# Reading an antibody interface on the RNA polymerase subunit Rpo6

## The sequences and the site

The target is Rpo6, a small subunit of archaeal RNA polymerase, here from the TACK group. The binder is an antibody Fv, a heavy and a light variable domain that meet the target mainly through their CDR loops (H1 to H3 and L1 to L3). Structures and outcomes alike are computed: a model's view of the interface settles each one, not a laboratory measurement. Residues are numbered sequentially along each chain, not by an antibody scheme.

Target sequence: MSKGNTSSSKFQVKIGPPWLTRFEKARILGIRALQISFGAPVLIPVEESENIDAIKIAERELEMGVLPIVIVRWTPEGRVQDIPLKFLKLSPP

Starting design: VH: DVQLQESGPGLVKPSQSLSLTCTVTGYSINYGGQWNWIRQFPGNKLEWMGYISVLGRISYNPSLKSRISITRDTSKNQFFLQLNSVTTEDTATYYCAIMTITLHYWGQGTLVTVSA VL: DIVLTQSPTIMSVSPGEKVTLTCSASSSVRNTSLYWYQQKPGSSPKVWIYSTSNLASGVPARFSGSGSGTSYSLTISSMEAEDAASYFCLQITFRTRTFGGGTKLELK

Co-folded model of the target and the binder:
Amino acid sequence: MSKGNTSSSKFQVKIGPPWLTRFEKARILGIRALQISFGAPVLIPVEESENIDAIKIAERELEMGVLPIVIVRWTPEGRVQDIPLKFLKLSPP
Amino acid sequence: DVQLQESGPGLVKPSQSLSLTCTVTGYSINYGGQWNWIRQFPGNKLEWMGYISVLGRISYNPSLKSRISITRDTSKNQFFLQLNSVTTEDTATYYCAIMTITLHYWGQGTLVTVSA
Amino acid sequence: DIVLTQSPTIMSVSPGEKVTLTCSASSSVRNTSLYWYQQKPGSSPKVWIYSTSNLASGVPARFSGSGSGTSYSLTISSMEAEDAASYFCLQITFRTRTFGGGTKLELK
């Protein structure tokens, strides 16, 4: 879960907006749902009786900030930034 | 530090609507987490009412789903509770809270009394 | 709807005694879904134990949690005065959150 502007490090997003773009979000959800479908452990509480499909679980994992994912952004000029997901807002202002 | 503060009227008449605001400071509601409303009745019983997520997704306690609405205003860093058609049985201390897997931060709570 | 039952409603314990608080569920609960809160008078509840057995940050090592299925426990190896509080079990699922009725733990 992202704590936002925590004191342990001061991370700055240098490439792209300070929030997760809709394209990045769609990619994360698709990949995570596929992992869950292949039996990857779920990172949020889900009871067996709830019968929740993988894409909905992945979306909830994103909402809860539990996905240990790094976003890689780059520019045509060759600049690259690795951005841990916890440092991105999940919705635009 | 993250702080949550409940605000709203402390007295509501039966059959009217209860409306509360949670103002969040020290953390943006645009980051991950679920933004919850919980109430505690006289006698200390706790009831989860519902949440709105950072993505705007809503989940409500089935016992309240016909009467409850939770919304947010990300520009003000606030989220809101509306409970319609209240009765004296809705008298409780109302808390807002952010919940993650390991950390749950609660506001101080606000007492709402429903009486004629 | 699941019902979480905590009995007794009030428990009085002498300093130094071992304390076991129980939480019984009307249907099976996954270990990852079972939480414990501590609440002191005048304060909001705090997560004390998450996912059955993991202590929240700042919780003294004398606390432990265990259980599976329909029976869960919070244990204090040696009661201290600061442990006097109300303790609630809680199931967190994908769709809902359900609280037990709580046990008030008092120091004799």
């Amino acid at each position: 879960m992202s704590k936002g502007n925590t004191s342990s490090s001061k991370f700055q997003v240098k490439i792209g907006p300070p929030w997760l773009t809709r394209f990045e979000k769609a990619r994360i959800l698709g990949i995570r749902a596929l992992q869950i479908s292949f039996g990857a452990p779920v990172l949020i509480p889900v009871e067996e009786s709830e019968n929740i499909d993988a894409i909905k679980i992945a979306e909830r994992e994103l909402e809860m900030g539990v996905l240990p994912i790094v976003i890689v952004r780059w520019t045509p000029e060759g600049r690259v930034q690795d951005i841990p997901l916890k440092f991105l807002k999940l919705s635009p202002p | 530090d993250v702080q949550l503060q409940e605000s709203g009227p402390g007295l509501v008449k039966p059959s009217q609507s209860l409306s509360l605001t949670c103002t969040v400071t020290g953390y943006s509601i645009n980051y991950g987490g679920q933004w919850n409303w919980i109430r505690q009745f006289p006698g200390n019983k706790l009831e989860w009412m519902g949440y709105i997520s950072v993505l705007g997704r809503i989940s409500y306690n089935p016992s309240l789903k016909s009467r409850i609405s939770i919304t947010r205003d990300t520009s003000k860093n606030q989220f809101f509770l509306q409970l319609n058609s209240v009765t004296t049985e809705d008298t409780a201390t109302y808390y807002c809270a952010i919940m993650t897997i390991t950390l749950h931060y609660w506001g101080q709570g606000t007492l709402v009394t429903v009486s004629a | 709807d699941i019902v979480l039952t905590q009995s007794p409603t009030i428990m009085s314990v002498s300093p130094g005694e071992k304390v076991t608080l129980t939480c019984s569920a009307s249907s099976s609960v996954r270990n990852t879904s079972l939480y414990w809160y501590q609440q002191k008078p005048g304060s909001s509840p705090k997560v004390w134990i998450y996912s059955t057995s993991n202590l929240a940050s700042g919780v003294p090592a004398r606390f432990s949690g265990s259980g599976s299925g329909t029976s869960y426990s919070l244990t204090i190896s040696s009661m201290e005065a600061e442990d006097a509080a109300s303790y609630f079990c809680l199931q967190i699922t994908f769709r809902t959150r359900t609280f037990g009725g709580g046990t008030k733990l008092e120091l004799k």

The modelled site mixes charged and greasy surface. Target Glu47, Glu50, Glu59 and Glu63 supply negative charge, Arg60 and Lys89 supply positive charge, and Ile44, Pro45, Met64 and Leu90 offer nonpolar contact. In the starting design, heavy CDR-H1 runs beside target Lys89 to Ser91, CDR-H2 covers Glu63 and Leu90, and light Phe94 sits among Ile44, Val46, Ile52 and Ile57. Each step below is compared with the current lead, the best design so far.

## Heavy CDR-H3 and the start of CDR-H1

The first step puts tryptophan in place of heavy Thr100, in CDR-H3. Predicted affinity is lower, and the starting design remains the current lead. Thr100 rests against target Met1; Trp100 lies against Pro45 and Met64 instead, and the whole pose shifts. Heavy Tyr51 loses its hydrogen bond to target Arg60, and heavy Leu55 loses contact with Lys25. Tryptophan's much greater size probably forces this rearrangement, which costs contacts elsewhere.

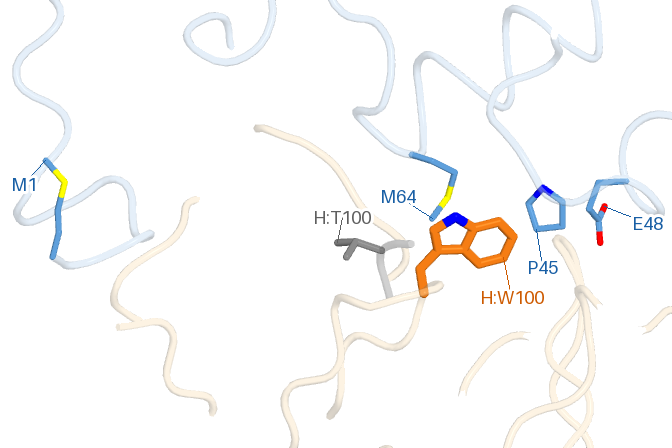
Tryptophan in place of heavy Thr100, with target Met1, Pro45, Glu48 and Met64; the old side chain is gray, the new one orange and the target blue. Each close-up shows one of several predicted models, with close polar atoms joined by dashes; a bond that most other predictions lack is treated as absent in the text.

The next step places threonine in place of heavy Asn30, in CDR-H1. The modelled interaction gets stronger, so this replacement is kept. Asn30 touches target Lys89, pairs backbone to backbone with Leu90 and hydrogen-bonds to Ser91. Thr30 gives up that last bond but lies against both Lys89 and Ser91, and its backbone now pairs with Ser91 as well as Leu90. The extended backbone pairing may explain the gain.

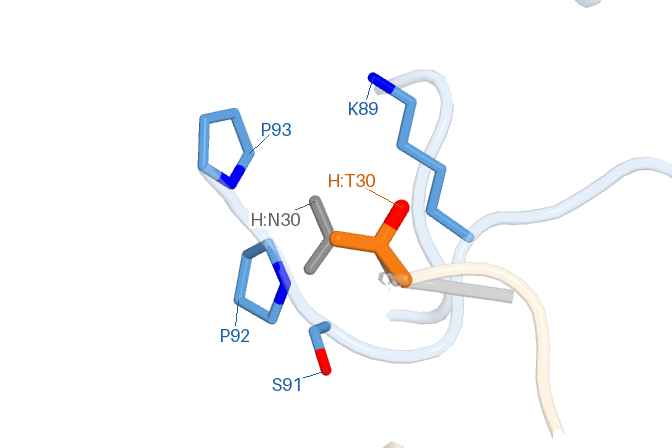
Threonine in place of heavy Asn30, near target Lys89, Ser91, Pro92 and Pro93.

## The tip of heavy CDR-H2

Here threonine stands in place of heavy Leu55. Computed binding goes down by a wide margin, and the current lead keeps its leucine. Leu55 reaches target Lys25, Glu59, Glu63 and Leu90. With Thr55 the model no longer settles on a trustworthy arrangement, so there are no new contacts to compare. Threonine is smaller and more polar, and the likely cost is lost nonpolar contact.

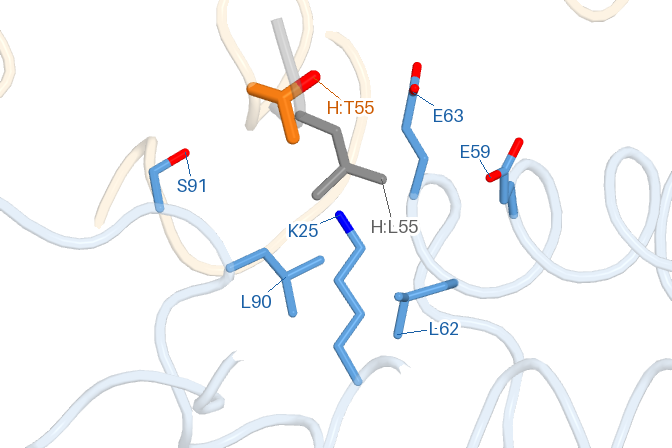
Threonine in place of heavy Leu55, with target Lys25, Glu59, Leu62, Glu63, Leu90 and Ser91.

Three neighbors change together in the following step: alanine in place of heavy Ser53, leucine in place of heavy Val54 and phenylalanine in place of heavy Leu55. The set is computed to be strongly unfavorable and is dropped. Ala53 still touches target Glu63 but cannot make serine's side-chain hydrogen bond. Leu54 keeps Glu63 and Leu90 but loses a backbone hydrogen bond to Ser91. Phe55 meets Lys25 and Ser91, no longer Glu59, Glu63 or Leu90. Heavy Thr30 also loses its contact with Lys89 and its pairing with Ser91. The loss cannot be assigned to any one replacement.

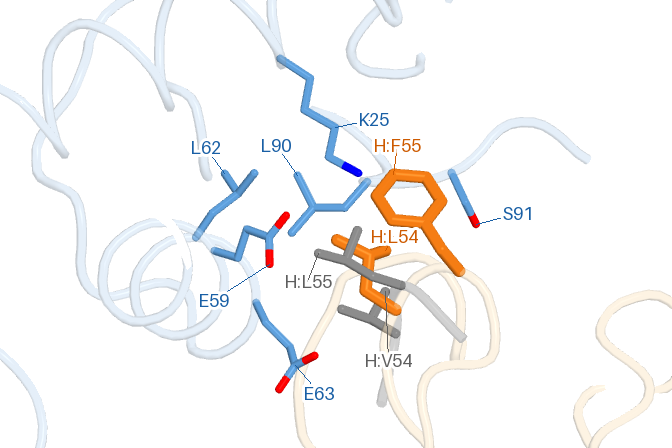
Phenylalanine in place of heavy Leu55 and leucine in place of heavy Val54, with target Lys25, Glu59, Leu62, Glu63, Leu90 and Ser91.

## Three loops around Met64 and Glu47

This step combines asparagine in place of heavy Gly26, glutamate in place of heavy Met99 and alanine in place of light Arg30. Predicted affinity is higher, and all three are carried forward. Asn26 only grazes target Gly4 and Thr6, where glycine had no lasting contact. Glu99 gains a firmer contact with Met64. Light Ala30 keeps a backbone hydrogen bond to Glu47 but loses arginine's salt bridge with Glu48 and its bond to the backbone of Val46. That light-chain loss looks costly on paper, so the contacts do not fully explain the gain, and nothing separates the three contributions.

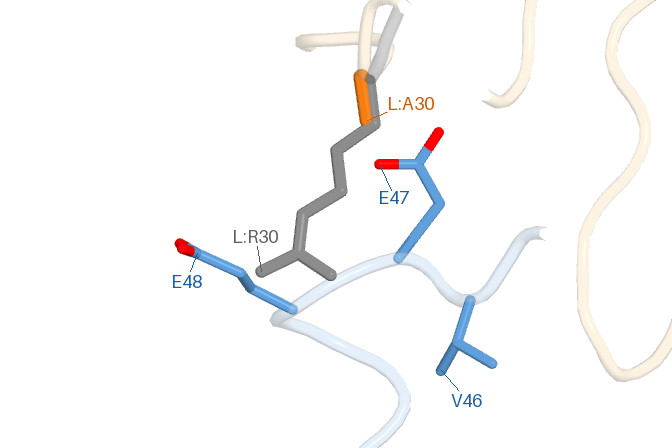
Alanine in place of light Arg30, near target Val46, Glu47 and Glu48.

Now come aspartate in place of heavy Ser28, valine in place of heavy Gly33 and phenylalanine in place of heavy Tyr51. Together they are expected to hurt badly, and the current lead stands. Ser28 merely brushes target Gly4, but Gly33 pairs backbone to backbone with Glu63, and Tyr51 hydrogen-bonds to Arg60. The model finds no dependable placement for the changed design. Phenylalanine lacks the hydroxyl that tyrosine offers Arg60, which may contribute, though the three effects cannot be told apart.

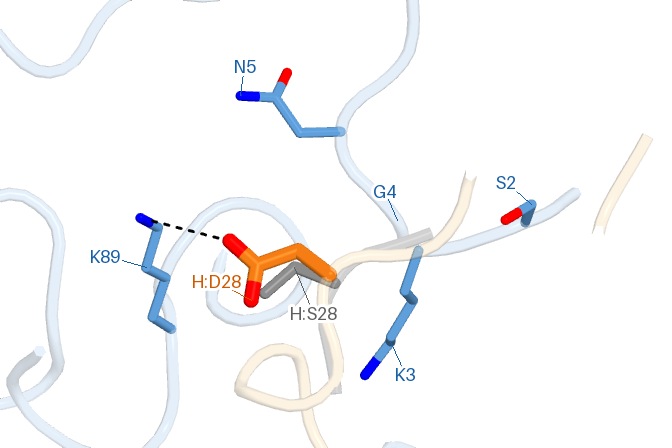
Aspartate in place of heavy Ser28, near target Ser2, Lys3, Gly4, Asn5 and Lys89.

## Heavy Arg57 and the length of CDR-H1

Lysine in place of heavy Arg57, in CDR-H2, leaves predicted affinity about where it was, and the current lead is unchanged. Arg57 forms a salt bridge with target Glu63 while sitting close to Arg60, a like charge. Lys57 forms its salt bridge with Glu59 instead, and light Phe94 loses contact with Ile57. The side chain still finds an acidic partner, which may be why so little changes.

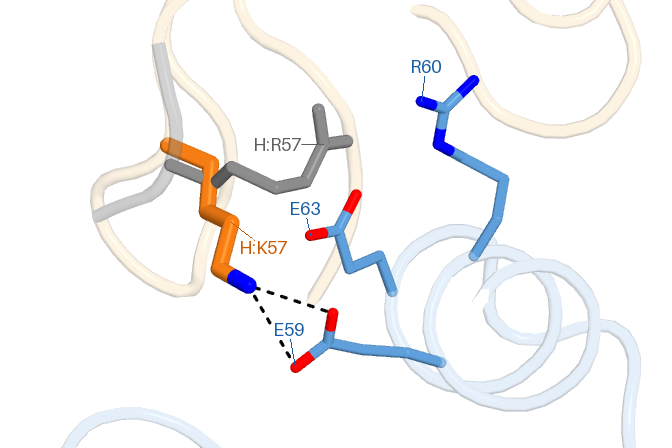
Lysine in place of heavy Arg57, with target Glu59, Arg60 and Glu63.

Phenylalanine in place of heavy Tyr27 makes next to no difference to computed binding, and it is not adopted. In the current lead, Tyr27 rests on target Gly4 at the rim of the site. Phe27 loses that contact, and heavy Ser53 loses its packing against Glu63. Apparently neither the tyrosine hydroxyl nor the Gly4 contact matters much here.

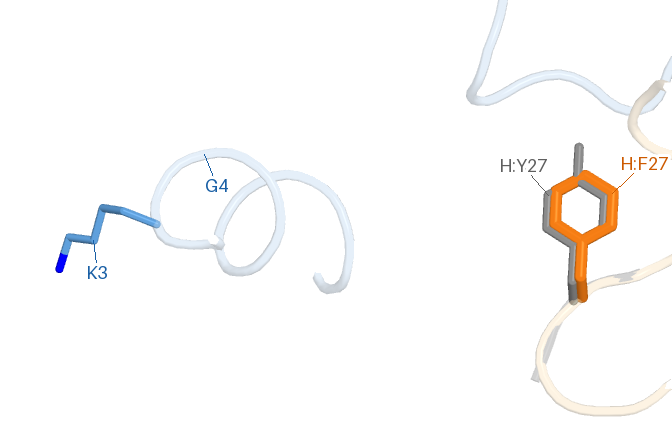
Phenylalanine in place of heavy Tyr27, near target Lys3 and Gly4.

With alanine in place of heavy Gly32, the modelled interaction gets stronger, and the current lead takes on the replacement. Gly32 lightly touches target Glu63 and Leu90. Ala32 makes equally light contact with a wider group: Leu62, Glu63, Met64, Gly65 and Leu90. The added methyl group is small and nonpolar, so it plausibly fills a little space without crowding its neighbors.

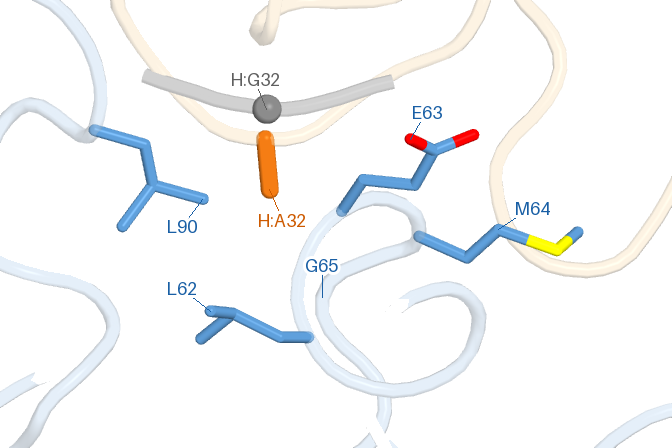
Alanine in place of heavy Gly32, with target Leu62, Glu63, Met64, Gly65 and Leu90.

Another joint step brings tyrosine in place of heavy Thr30, histidine in place of heavy Gln34 and histidine in place of light Ala30. Computed binding goes down sharply, and none is kept. Tyr30 spreads over target Lys89, Ser91, Pro92 and Pro93 but loses its backbone pairing with Ser91. His34 keeps the hydrogen bond to Glu63 and the contact with Met64, adding Arg60. Light His30 keeps its backbone bond to Glu47 and now rests on it too. Heavy Val54 loses its backbone bond to Ser91. Most listed contacts survive or grow, so they do not account for so large a drop.

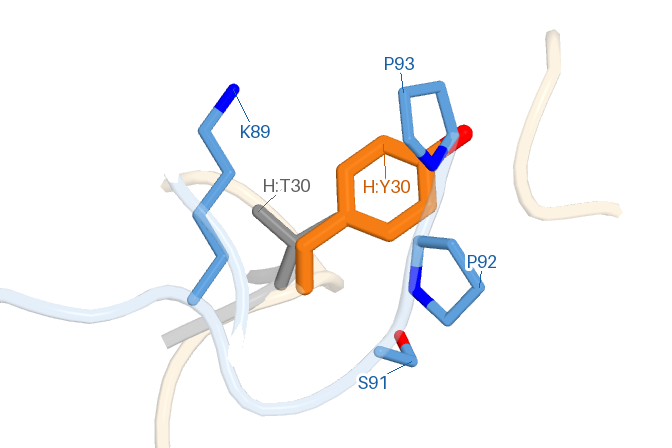
Tyrosine in place of heavy Thr30, near target Lys89, Ser91, Pro92 and Pro93.

Serine in place of the same Thr30, on its own, gives essentially unchanged predicted affinity; threonine stays. Ser30 no longer lies against target Ser91, but it still touches Lys89 and pairs through its backbone with Leu90 and Ser91. That retained pairing may be what keeps the two designs level.

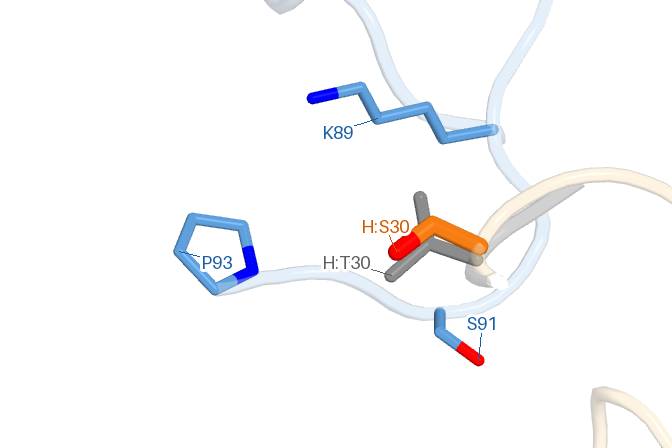
Serine in place of heavy Thr30, with target Lys89, Ser91 and Pro93.

Next, tryptophan in place of heavy Tyr31 is expected to hurt, so the tyrosine remains. Both side chains lie against target Phe87, Leu88 and Lys89. The differences are elsewhere: heavy Val54 loses its backbone bond to Ser91, while heavy Ile101 gains contact with Val66. The contacts at position 31 do not explain the result, though tryptophan's extra bulk may fit less well.

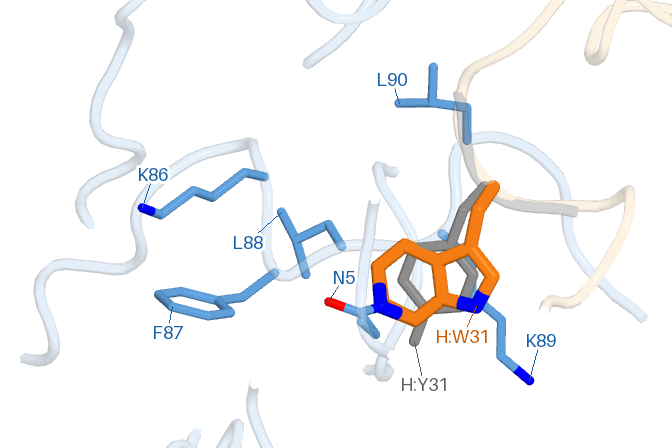
Tryptophan in place of heavy Tyr31, with target Asn5, Lys86, Phe87, Leu88, Lys89 and Leu90.

## The light chain and the center of the interface

Valine in place of light Arg95, in CDR-L3, yields no clear shift in computed binding, and the arginine stays. Arg95 makes a backbone hydrogen bond to target Glu50; Val95 only skims that residue. Light Phe94 also loses its backbone pairing with Pro45 and its contact with Val46. Arginine's charge therefore seems dispensable here, although the contacts alone would suggest some loss.

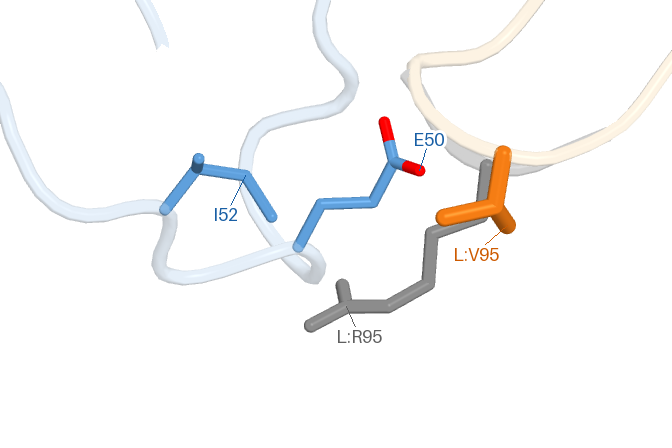
Valine in place of light Arg95, near target Glu50 and Ile52.

The following step joins phenylalanine in place of heavy Tyr51, tryptophan in place of heavy Ile101 and aspartate in place of light Tyr35. The combination is computed to be highly unfavorable and is set aside. Phe51 scarcely meets target Arg60 and has no hydroxyl to bond with it. Trp101 lies against Ile44 and Pro45, whereas Ile101 lightly touches Met64 and Val66. Asp35 loses tyrosine's slight contact with Pro45. Heavy Leu55 also loses Leu90, and heavy Glu99 loses Met64. Putting a charge near nonpolar Pro45 may be part of the problem, but the shares remain unknown.

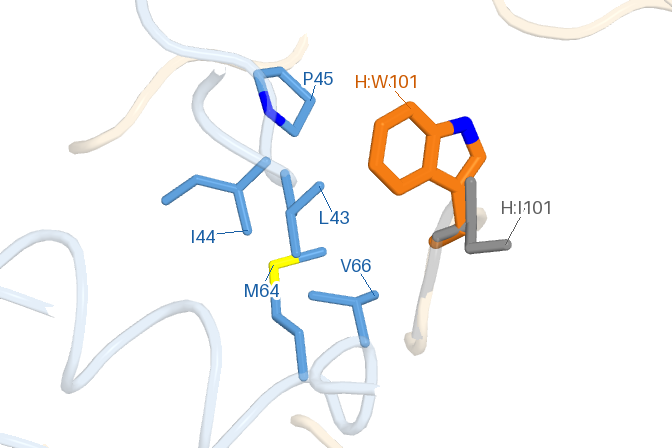
Tryptophan in place of heavy Ile101, with target Leu43, Ile44, Pro45, Met64 and Val66.

Serine in place of heavy Arg57 returns to a position seen earlier. The modelled interaction holds steady, and the current lead does not change. Arg57's salt bridge with target Glu63 becomes a hydrogen bond from Ser57 to the same residue. Light Phe94 loses Ile57, while light Arg95 gains a side-chain bond to the backbone of Glu50. Losing the salt bridge may be offset by removing a positive charge from beside Arg60.

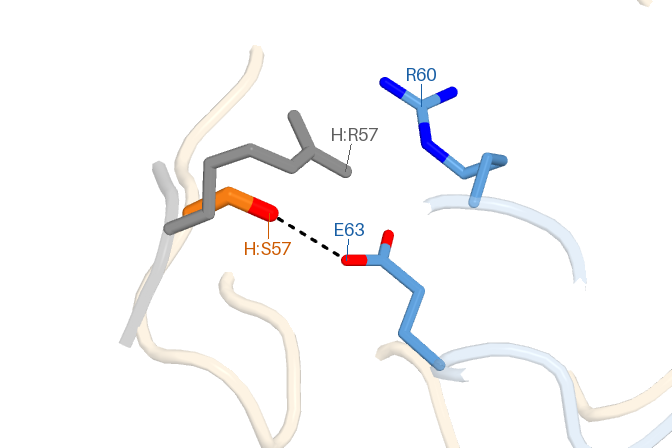
Serine in place of heavy Arg57, with target Arg60 and Glu63.

## The whole complex

The overall best is the lead carrying asparagine at heavy 26, threonine at heavy 30, alanine at heavy 32, glutamate at heavy 99 and alanine at light 30. Its predicted affinity is far higher than that of the starting design.

Final design: VH: DVQLQESGPGLVKPSQSLSLTCTVTNYSITYAGQWNWIRQFPGNKLEWMGYISVLGRISYNPSLKSRISITRDTSKNQFFLQLNSVTTEDTATYYCAIETITLHYWGQGTLVTVSA VL: DIVLTQSPTIMSVSPGEKVTLTCSASSSVANTSLYWYQQKPGSSPKVWIYSTSNLASGVPARFSGSGSGTSYSLTISSMEAEDAASYFCLQITFRTRTFGGGTKLELK

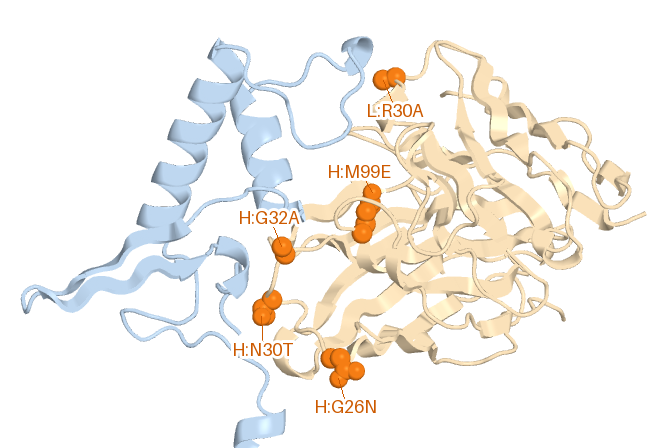
The whole final complex, with the target pale blue, the binder pale orange and the side chains that differ from the start shown as orange spheres.

## What this target wants from a binder

Along target Lys89 to Ser91, the predictions favor a small side chain at heavy 30 that allows backbone pairing: threonine beats asparagine, and serine matches it. Tyrosine there appears only in a losing combination, so its own effect is unknown. At heavy 31 tyrosine is preferred to tryptophan, and at heavy 32 alanine's small methyl beats glycine.

Over Glu63 and Leu90, heavy Leu55 is the clearest anchor. Threonine alone is predicted to cost a great deal, so a nonpolar side chain looks necessary; phenylalanine fails only alongside other changes. Heavy Tyr51, which bonds to Arg60, is worth keeping, since both sets that remove its hydroxyl do badly, though neither isolates it. Heavy Arg57 is a place for freedom: lysine and serine do about as well.

On the light chain, Phe94 fills the greasy pocket around Ile44, Val46, Ile52 and Ile57, but no step tests it. Arg95 tolerates valine, and Arg30 can become alanine within a favorable set. More charge pairing is thus not reliably better, even beside glutamates.

What the predictions advise against is bulk in CDR-H3 at heavy 100, polar trimming at heavy 55 and large sets of changes in the central loops, where a loss is hard to trace.